The target was a BFD-like [2Fe-2S]-binding domain-containing protein from Planctomycetota.

Target sequence: MKPDDNLCLCFHVSRRKVEQFIRVEQPRRASELSQCFGAGTGCGWCRPFLQRLFDSSQPDSESLPEPERYQSDRQDYRQQQSGER

Starting nanobody (VHH), numbered sequentially along the chain: QVQLQESGGGTVQPGGSLKLSCSAAPEIASSIKYMGWFRQAPGQEREFVAGIQLKGGSTYYADSVKGRFTISRDNAMNAVYLQMNSVKAEDTAVYYCAARLNPRVTSDADYLFYWGQGTQVTVSS

Predicted structure:
Amino acid sequence: MKPDDNLCLCFHVSRRKVEQFIRVEQPRRASELSQCFGAGTGCGWCRPFLQRLFDSSQPDSESLPEPERYQSDRQDYRQQQSGER
Amino acid sequence: QVQLQESGGGTVQPGGSLKLSCSAAPEIASSIKYMGWFRQAPGQEREFVAGIQLKGGSTYYADSVKGRFTISRDNAMNAVYLQMNSVKAEDTAVYYCAARLNPRVTSDADYLFYWGQGTQVTVSS
């Protein structure tokens, strides 16, 4: 996953925006990333990956899935999440 | 229980201006860390518009509204405003106020916002 690829697909929040938010705002919990353009507040798929970036000492070096695989796995996740409203 | 209440919605001409307000119930006002605006047009998914962190005052805007909309808060920290300038037809939507409180538990629920009921903004000629 490249910096300009979207990490939160519900709100189109790029990996770069998440990493910049972490650096600038220094959140105390991963759930505070919801303050980064609403990340993690939609379907919830990206929350484990938000947590991984939050926990990392070098978020820009974290190995995240390729966009095609990421999108496909999210579709499977959403199908399991009836009533995602 | 009404936790957040929006006001200021209405009809506005393209290129015009409108100011939305959102006030928080006293029961949650001291716990709010973040307030923002989302919107949902008919047949579309809800999208982020603007947000403000109440601690440092940092503001965030969707690219589609940057330079046209301004989020602000009052000194009492009970309310936020969305000043909408240079409005376009694509700004037509129900606008929802959202607030994030201090997390009390470590769970997926910590990502969730409190939501208002929404206020309609219609941009028409």

All structures and binding changes reflect computed predictions of each variant's interface, and none was measured.

## Mutant 1: Y111W

The Y111W change was predicted to help binding. In the binder's CDR3, Y111 had rested against target A30, S31, G40, R47 and L50 and hydrogen-bonded to the A30 backbone. Tryptophan gave up that bond but kept the same neighbours. The larger ring probably filled this partly nonpolar site better, outweighing the loss of the hydroxyl. This mutant replaced the starting design as the reference, the best design so far and the basis for the next mutation.

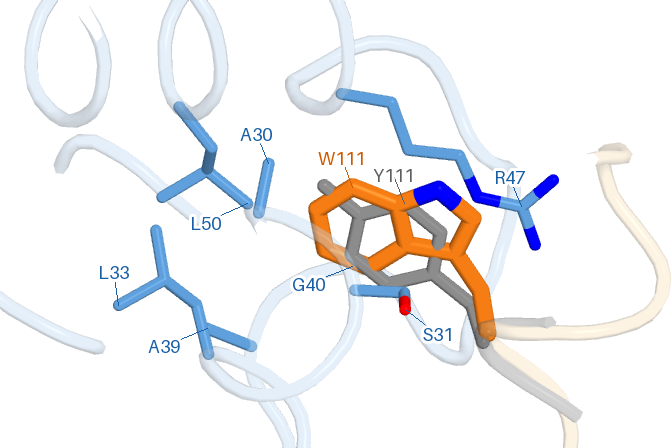
Y111W near target A30, S31, G40, R47 and L50, with the old side chain in gray, the new one in orange and target residues in blue. The close-ups each come from a single predicted structure, whose polar contacts are dashed; the discussion ignores those that don't recur across predictions.

## Mutant 2: R100Q

The R100Q variant was predicted to associate less readily than the reference. In CDR3, R100 had hydrogen-bonded to target S31 and S34 and lain along S31, E32 and Q35. Glutamine bonded to the S31 backbone, S34 and Q35, but lacked the packing and the positive charge beside acidic E32. Salt bridges from binder E45 to target R78 and from binder D110 to target R29 also disappeared, so the cost may not have been purely local. Arginine was retained.

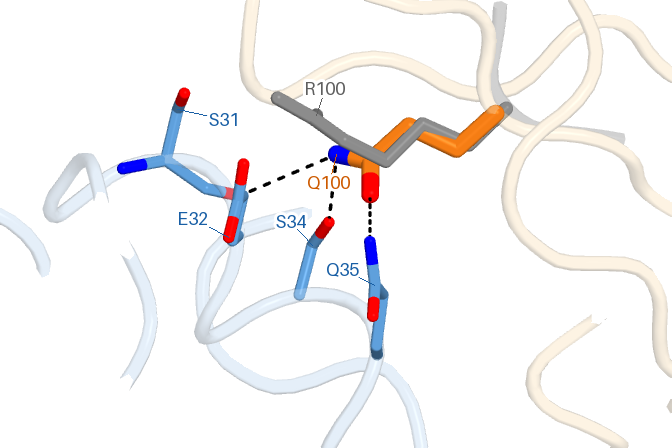
R100Q beside target S31, E32, S34 and Q35.

## Mutant 3: S58N

With S58N in place, the binder was expected to roughly match the reference. Serine and asparagine at this CDR2 position both hydrogen-bonded to target E25, suggesting that either small polar group could serve the carboxylate. The salt bridge between binder D110 and target R29 was lost again, this time without evident cost. The mutation was not kept.

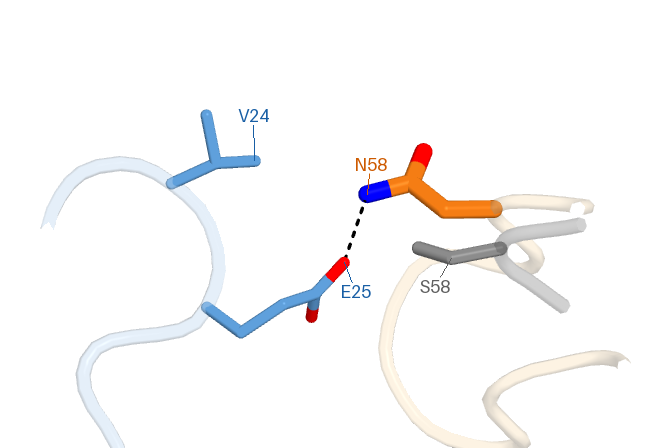
S58N beside target V24 and E25.

## Mutant 4: R100S

For the binder carrying R100S, predicted association was strongly disfavored relative to the reference. The variant could not be placed reliably on the target, so its contacts were unknown. Serine was probably too short to reproduce the hydrogen bonds that both arginine and glutamine had made around target S31 and S34. The reference was unchanged.

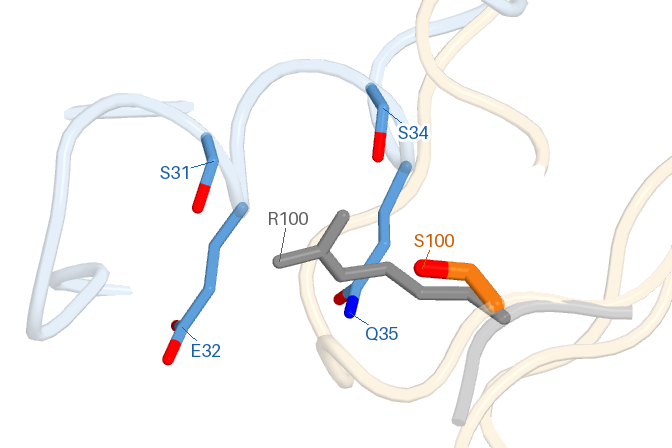
R100S laid onto the earlier design's pose, with target S31, E32, S34 and Q35.

## Mutant 5: Q53R

Q53R was expected to improve binding. In the reference, Q53 of CDR2 had only hydrogen-bonded to target Q35. Arginine preserved that bond, lay against target F21, E25 and Q35, and formed salt bridges with E25 and E32, although binder E45 lost its bridge to target R78. A long aliphatic stem with a cationic tip plausibly suited this patch of aromatic and acidic residues, with either packing or charge supplying the gain. The Q53R/Y111W design became the reference.

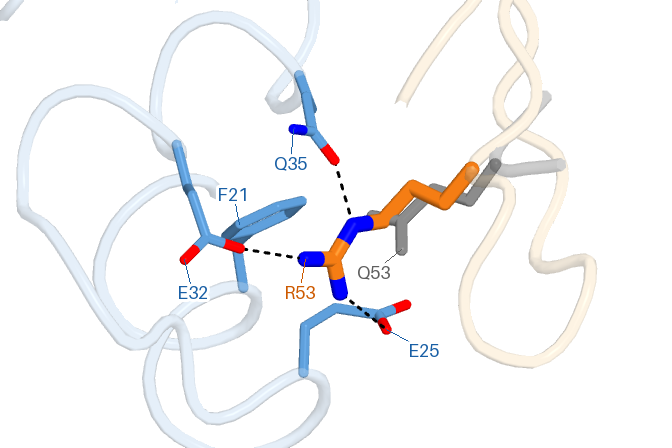
Q53R among target F21, E25, E32 and Q35.

## Mutant 6: F113E

In the predictions, F113E appeared to impair binding severely. The CDR3 phenylalanine had covered target S34, G38 and T41, small residues that let a flat ring approach the backbone closely. No dependable binding mode emerged for the glutamate variant. Removing the ring and bringing a charge against this uncharged surface were both likely penalties, and F113 was retained.

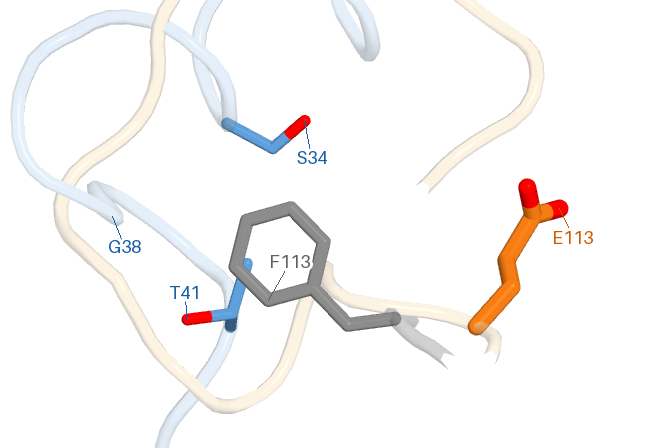
F113E superimposed on the earlier design's pose, with target S34, G38 and T41.

## Mutant 7: Y60I

The Y60I change was predicted to hurt binding greatly. In CDR2, Y60 had packed against target F21, E25 and F37 while hydrogen-bonding to E25. Isoleucine still touched the phenylalanines but lost E25 altogether. Packing also lapsed between binder R53 and target F21, binder R100 and target Q35, and binder W111 and target L33. Hydrophobicity alone thus seemed insufficient where tyrosine had offered both a ring and a hydroxyl, and the mutation was discarded.

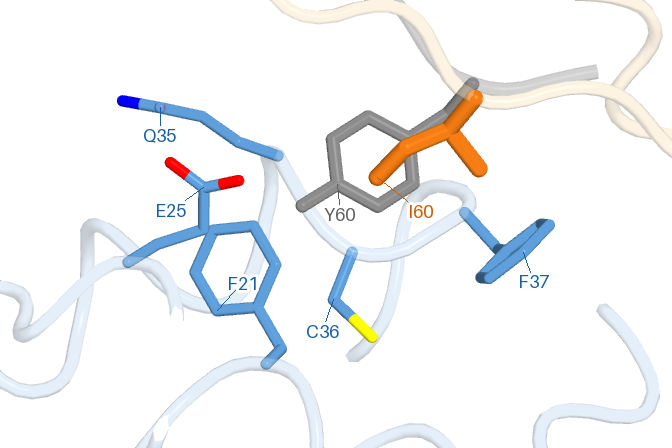
Y60I near target F21, E25, Q35, C36 and F37.

## Mutant 8: T106D

The T106D variant was computed to associate about as readily as the reference. T106 in CDR3 had hydrogen-bonded to target R29. Aspartate leaned against R29, formed a salt bridge with it and hydrogen-bonded to target S31, while binder F113 lost contact with target G38. The new interactions may have been offset by that loss or by the cost of stripping water from the charged groups. Threonine stayed.

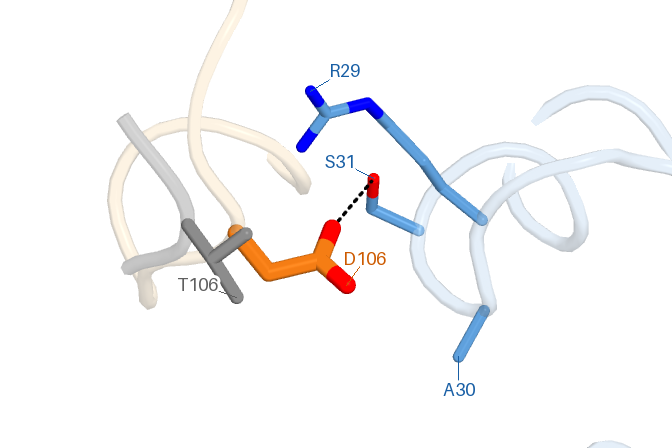
T106D beside target R29, A30 and S31.

## Mutant 9: N102D

On introducing N102D, the reference was approximately matched in predicted binding. Neither asparagine nor aspartate at this CDR3 position made a persistent contact with the target. The added negative charge presumably had no partner near enough to matter, even though it lay in a loop central to the interface. The mutation was not carried forward.

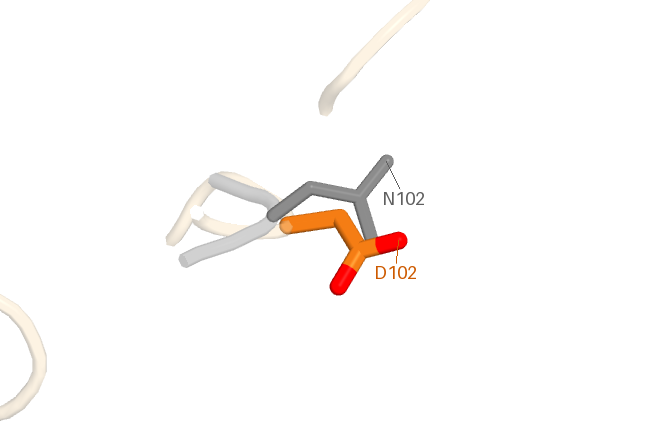
N102D, with no target residue close enough to be drawn.

## Mutant 10: T106W

For the binder carrying T106W, modelled association was on par with the reference. Tryptophan exchanged the threonine's hydrogen bond to target R29 for packing against the same residue, and binder P103 lost its own contact with R29. Since a small polar, an acidic and a bulky aromatic side chain all fared alike, position 106 seemed permissive. The reference again kept threonine.

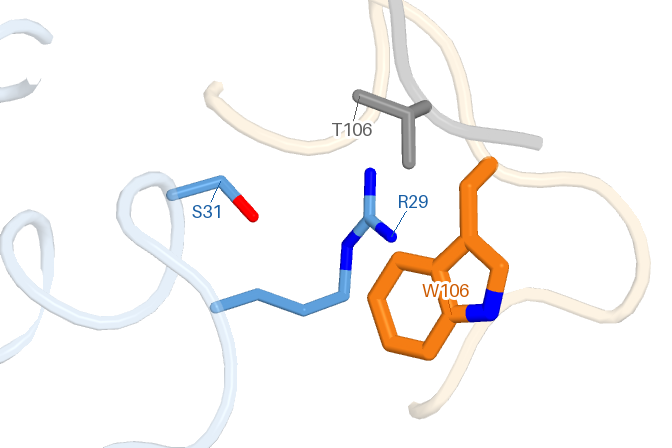
T106W beside target R29 and S31.

## Mutant 11: D108N

D108N was expected to leave binding essentially as it was. Although D108 in CDR3 had formed a salt bridge with target R47 in the starting design, it only grazed that residue in the current reference, as did asparagine. Neutralizing the side chain probably cost little because the pairing had already become marginal. The mutation was not adopted.

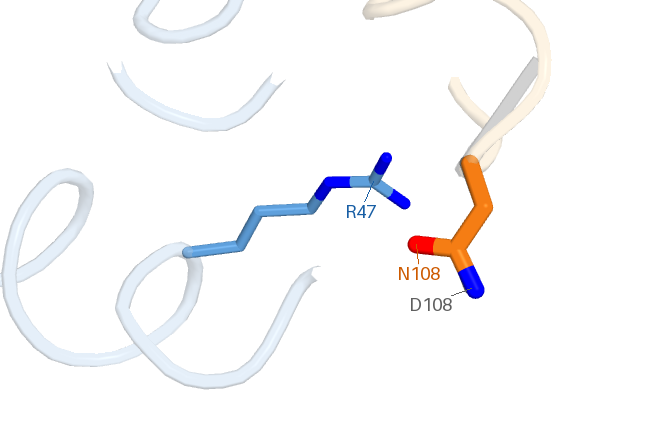
D108N beside target R47.

## Mutant 12: Y34I

Y34I appeared to impair predicted binding sharply. Y34 in CDR1 had rested against target Q35, and the isoleucine variant yielded no trustworthy arrangement of the complex. A short, branched side chain may have been a poor substitute for a flat ring against the glutamine, but this modest contact did not fully explain so large a loss. Tyrosine was retained.

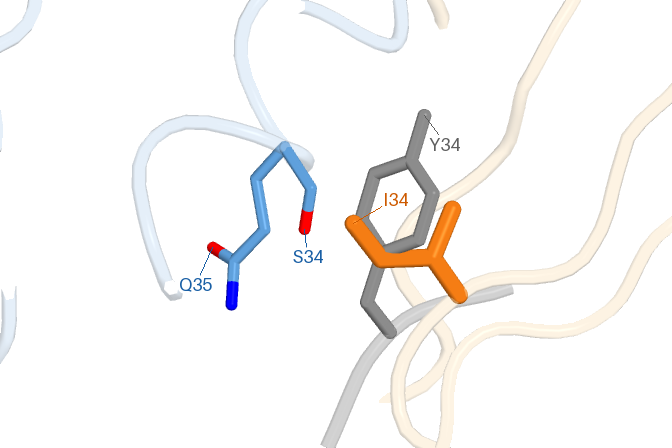
Y34I near target S34 and Q35.

## Mutant 13: W111E

The W111E change was computed to hurt binding severely. The CDR3 tryptophan had nestled among target A30, S31, L33, G40, R47 and L50, whereas the position of the glutamate variant on the target remained uncertain. Glutamate might in principle pair with target R47, but the result suggested that this leucine-lined site depended on the broad ring surface of tyrosine or tryptophan. W111 was kept.

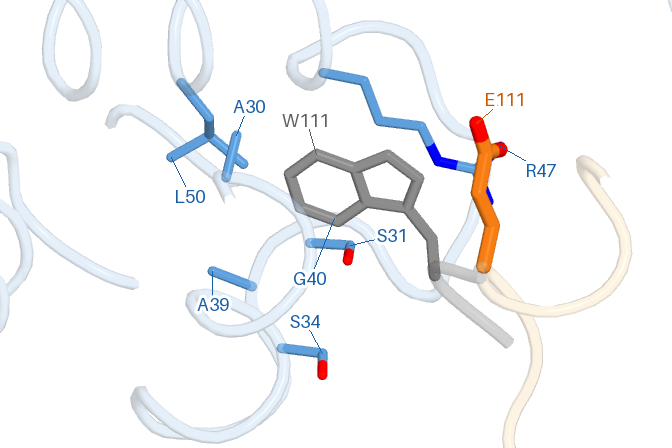
W111E laid onto the earlier design's pose, with target residues including A30, S31, G40, R47 and L50.

## Mutant 14: R100Q

The R100Q variant, now made in the Q53R/Y111W background, was predicted to associate more readily than the reference. Glutamine kept the hydrogen bond to the target S31 backbone and added one to Q35, giving up arginine's other bonds to S31 and S34 and its packing along S31, E32 and Q35. Binder W111 gained a backbone hydrogen bond with target S34 and lost contact with G40.

The same mutation had been unfavorable in mutant 2, which differed only in lacking Q53R. One interpretation was that R53, by pairing with target E32, had made a second arginine nearby redundant or mildly repulsive. The Q53R/R100Q/Y111W design became the reference.

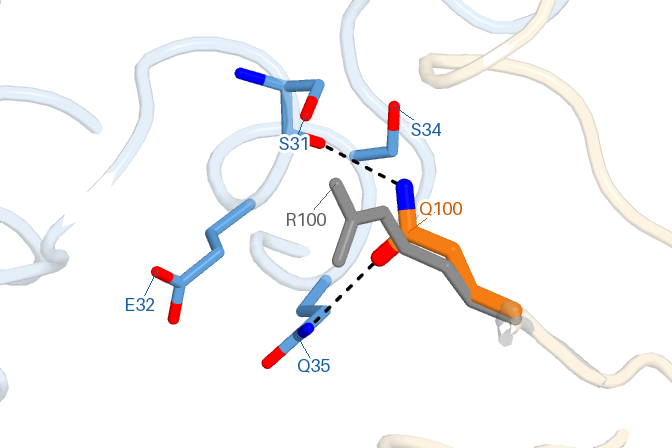
R100Q with target S31, E32, S34 and Q35.

## Mutant 15: P103E

With P103E introduced, the binder was predicted to perform much like the reference. The CDR3 proline had packed against target R29. Glutamate instead engaged R29 through a backbone hydrogen bond, with no salt bridge despite the opposite charges, and binder F113 lost contact with target G38. The exchange seemed roughly even, and proline stayed.

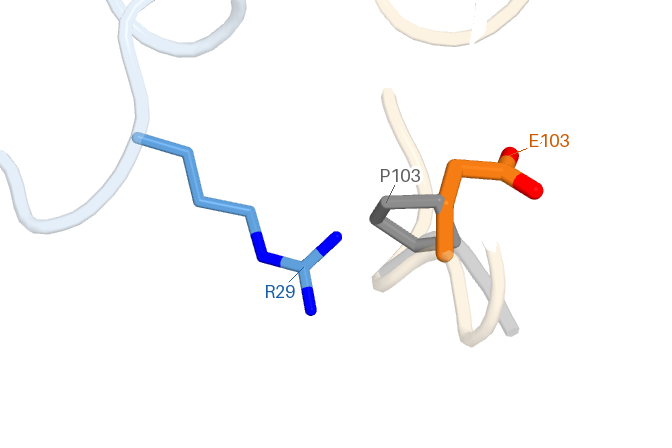
P103E beside target R29.

## Mutant 16: Y34I

For the updated binder carrying Y34I, computed association was strongly disfavored relative to the reference. As before, tyrosine had lain against target Q35, and no reliable complex was obtained with isoleucine. The penalty therefore held with either arginine or glutamine at binder position 100. The ring may also have supported the neighbouring binder loops, although the contacts did not establish this. Y34 was kept.

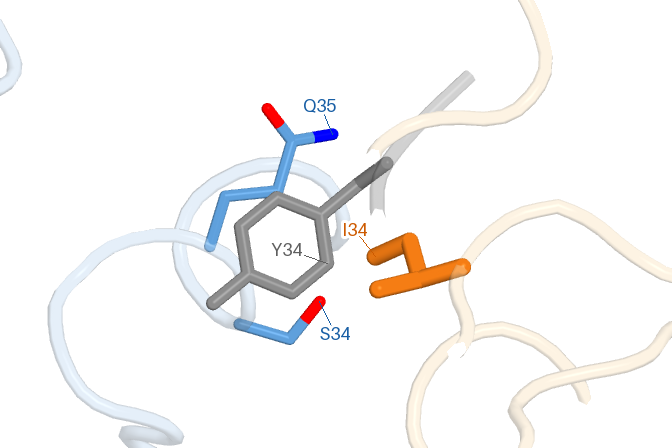
Y34I with target S34 and Q35.

## Mutant 17: R53I

R53I was expected to leave binding about the same. Isoleucine maintained the CDR2 packing against target F21 and E25 but lost the salt bridges to E25 and E32 and the hydrogen bond to Q35. Meanwhile, binder K33 formed a new salt bridge with target E32. A charge at position 53 thus seemed dispensable in this background, either because the shared packing mattered more or because K33 compensated. The reference retained arginine.

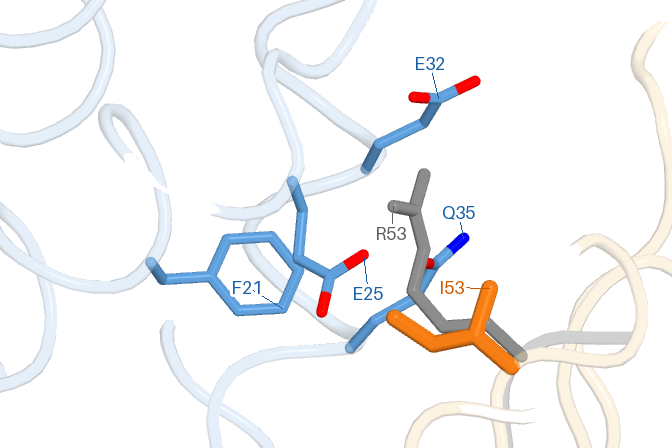
R53I among target F21, E25, E32 and Q35.

## Final design

The best design overall was Q53R/R100Q/Y111W. It was predicted to bind far better than the starting nanobody, although its interface was modelled with only moderate confidence.

Final sequence: QVQLQESGGGTVQPGGSLKLSCSAAPEIASSIKYMGWFRQAPGQEREFVAGIRLKGGSTYYADSVKGRFTISRDNAMNAVYLQMNSVKAEDTAVYYCAAQLNPRVTSDADWLFYWGQGTQVTVSS

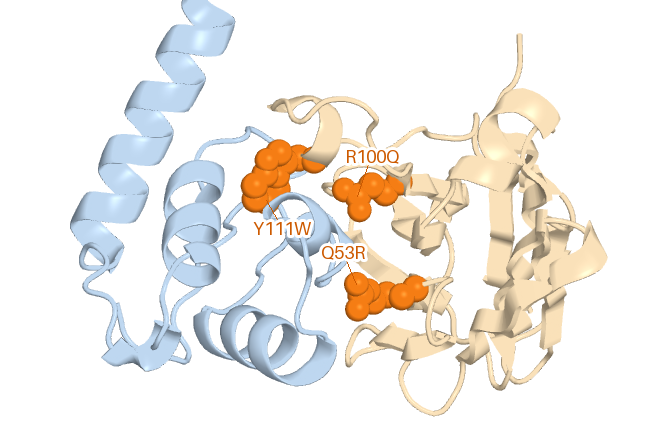
The whole final complex, with the target in pale blue, the binder in pale orange and the Q53R/R100Q/Y111W side chains as orange spheres.

## What the predictions favored

The predictions favored an interface built on aromatic binder residues. Tryptophan was preferred at 111, against target A30, S31, L33, R47 and L50, and phenylalanine at 113, over target S34, G38 and T41. Tyrosine was preferred at 60, where it met target F21, F37 and E25, and at 34, against target Q35. Binder framework residues F38 and F48 added packing against target F11, G38 and F37, but were never varied.

Binder positions 53 and 100 were best considered together. Position 53 favored a side chain able to pack against target F21 and E25, with a positive charge there or nearby to meet E32. Position 100 favored a polar side chain long enough to reach the target S31 backbone: arginine alongside Q53, but glutamine alongside R53.

The substitutions tried at binder positions 58, 102, 103, 106 and 108 made little predicted difference, even when they added a salt bridge. The predictions argued most strongly for avoiding glutamate at 111 or 113, isoleucine at 34 or 60, and serine at 100.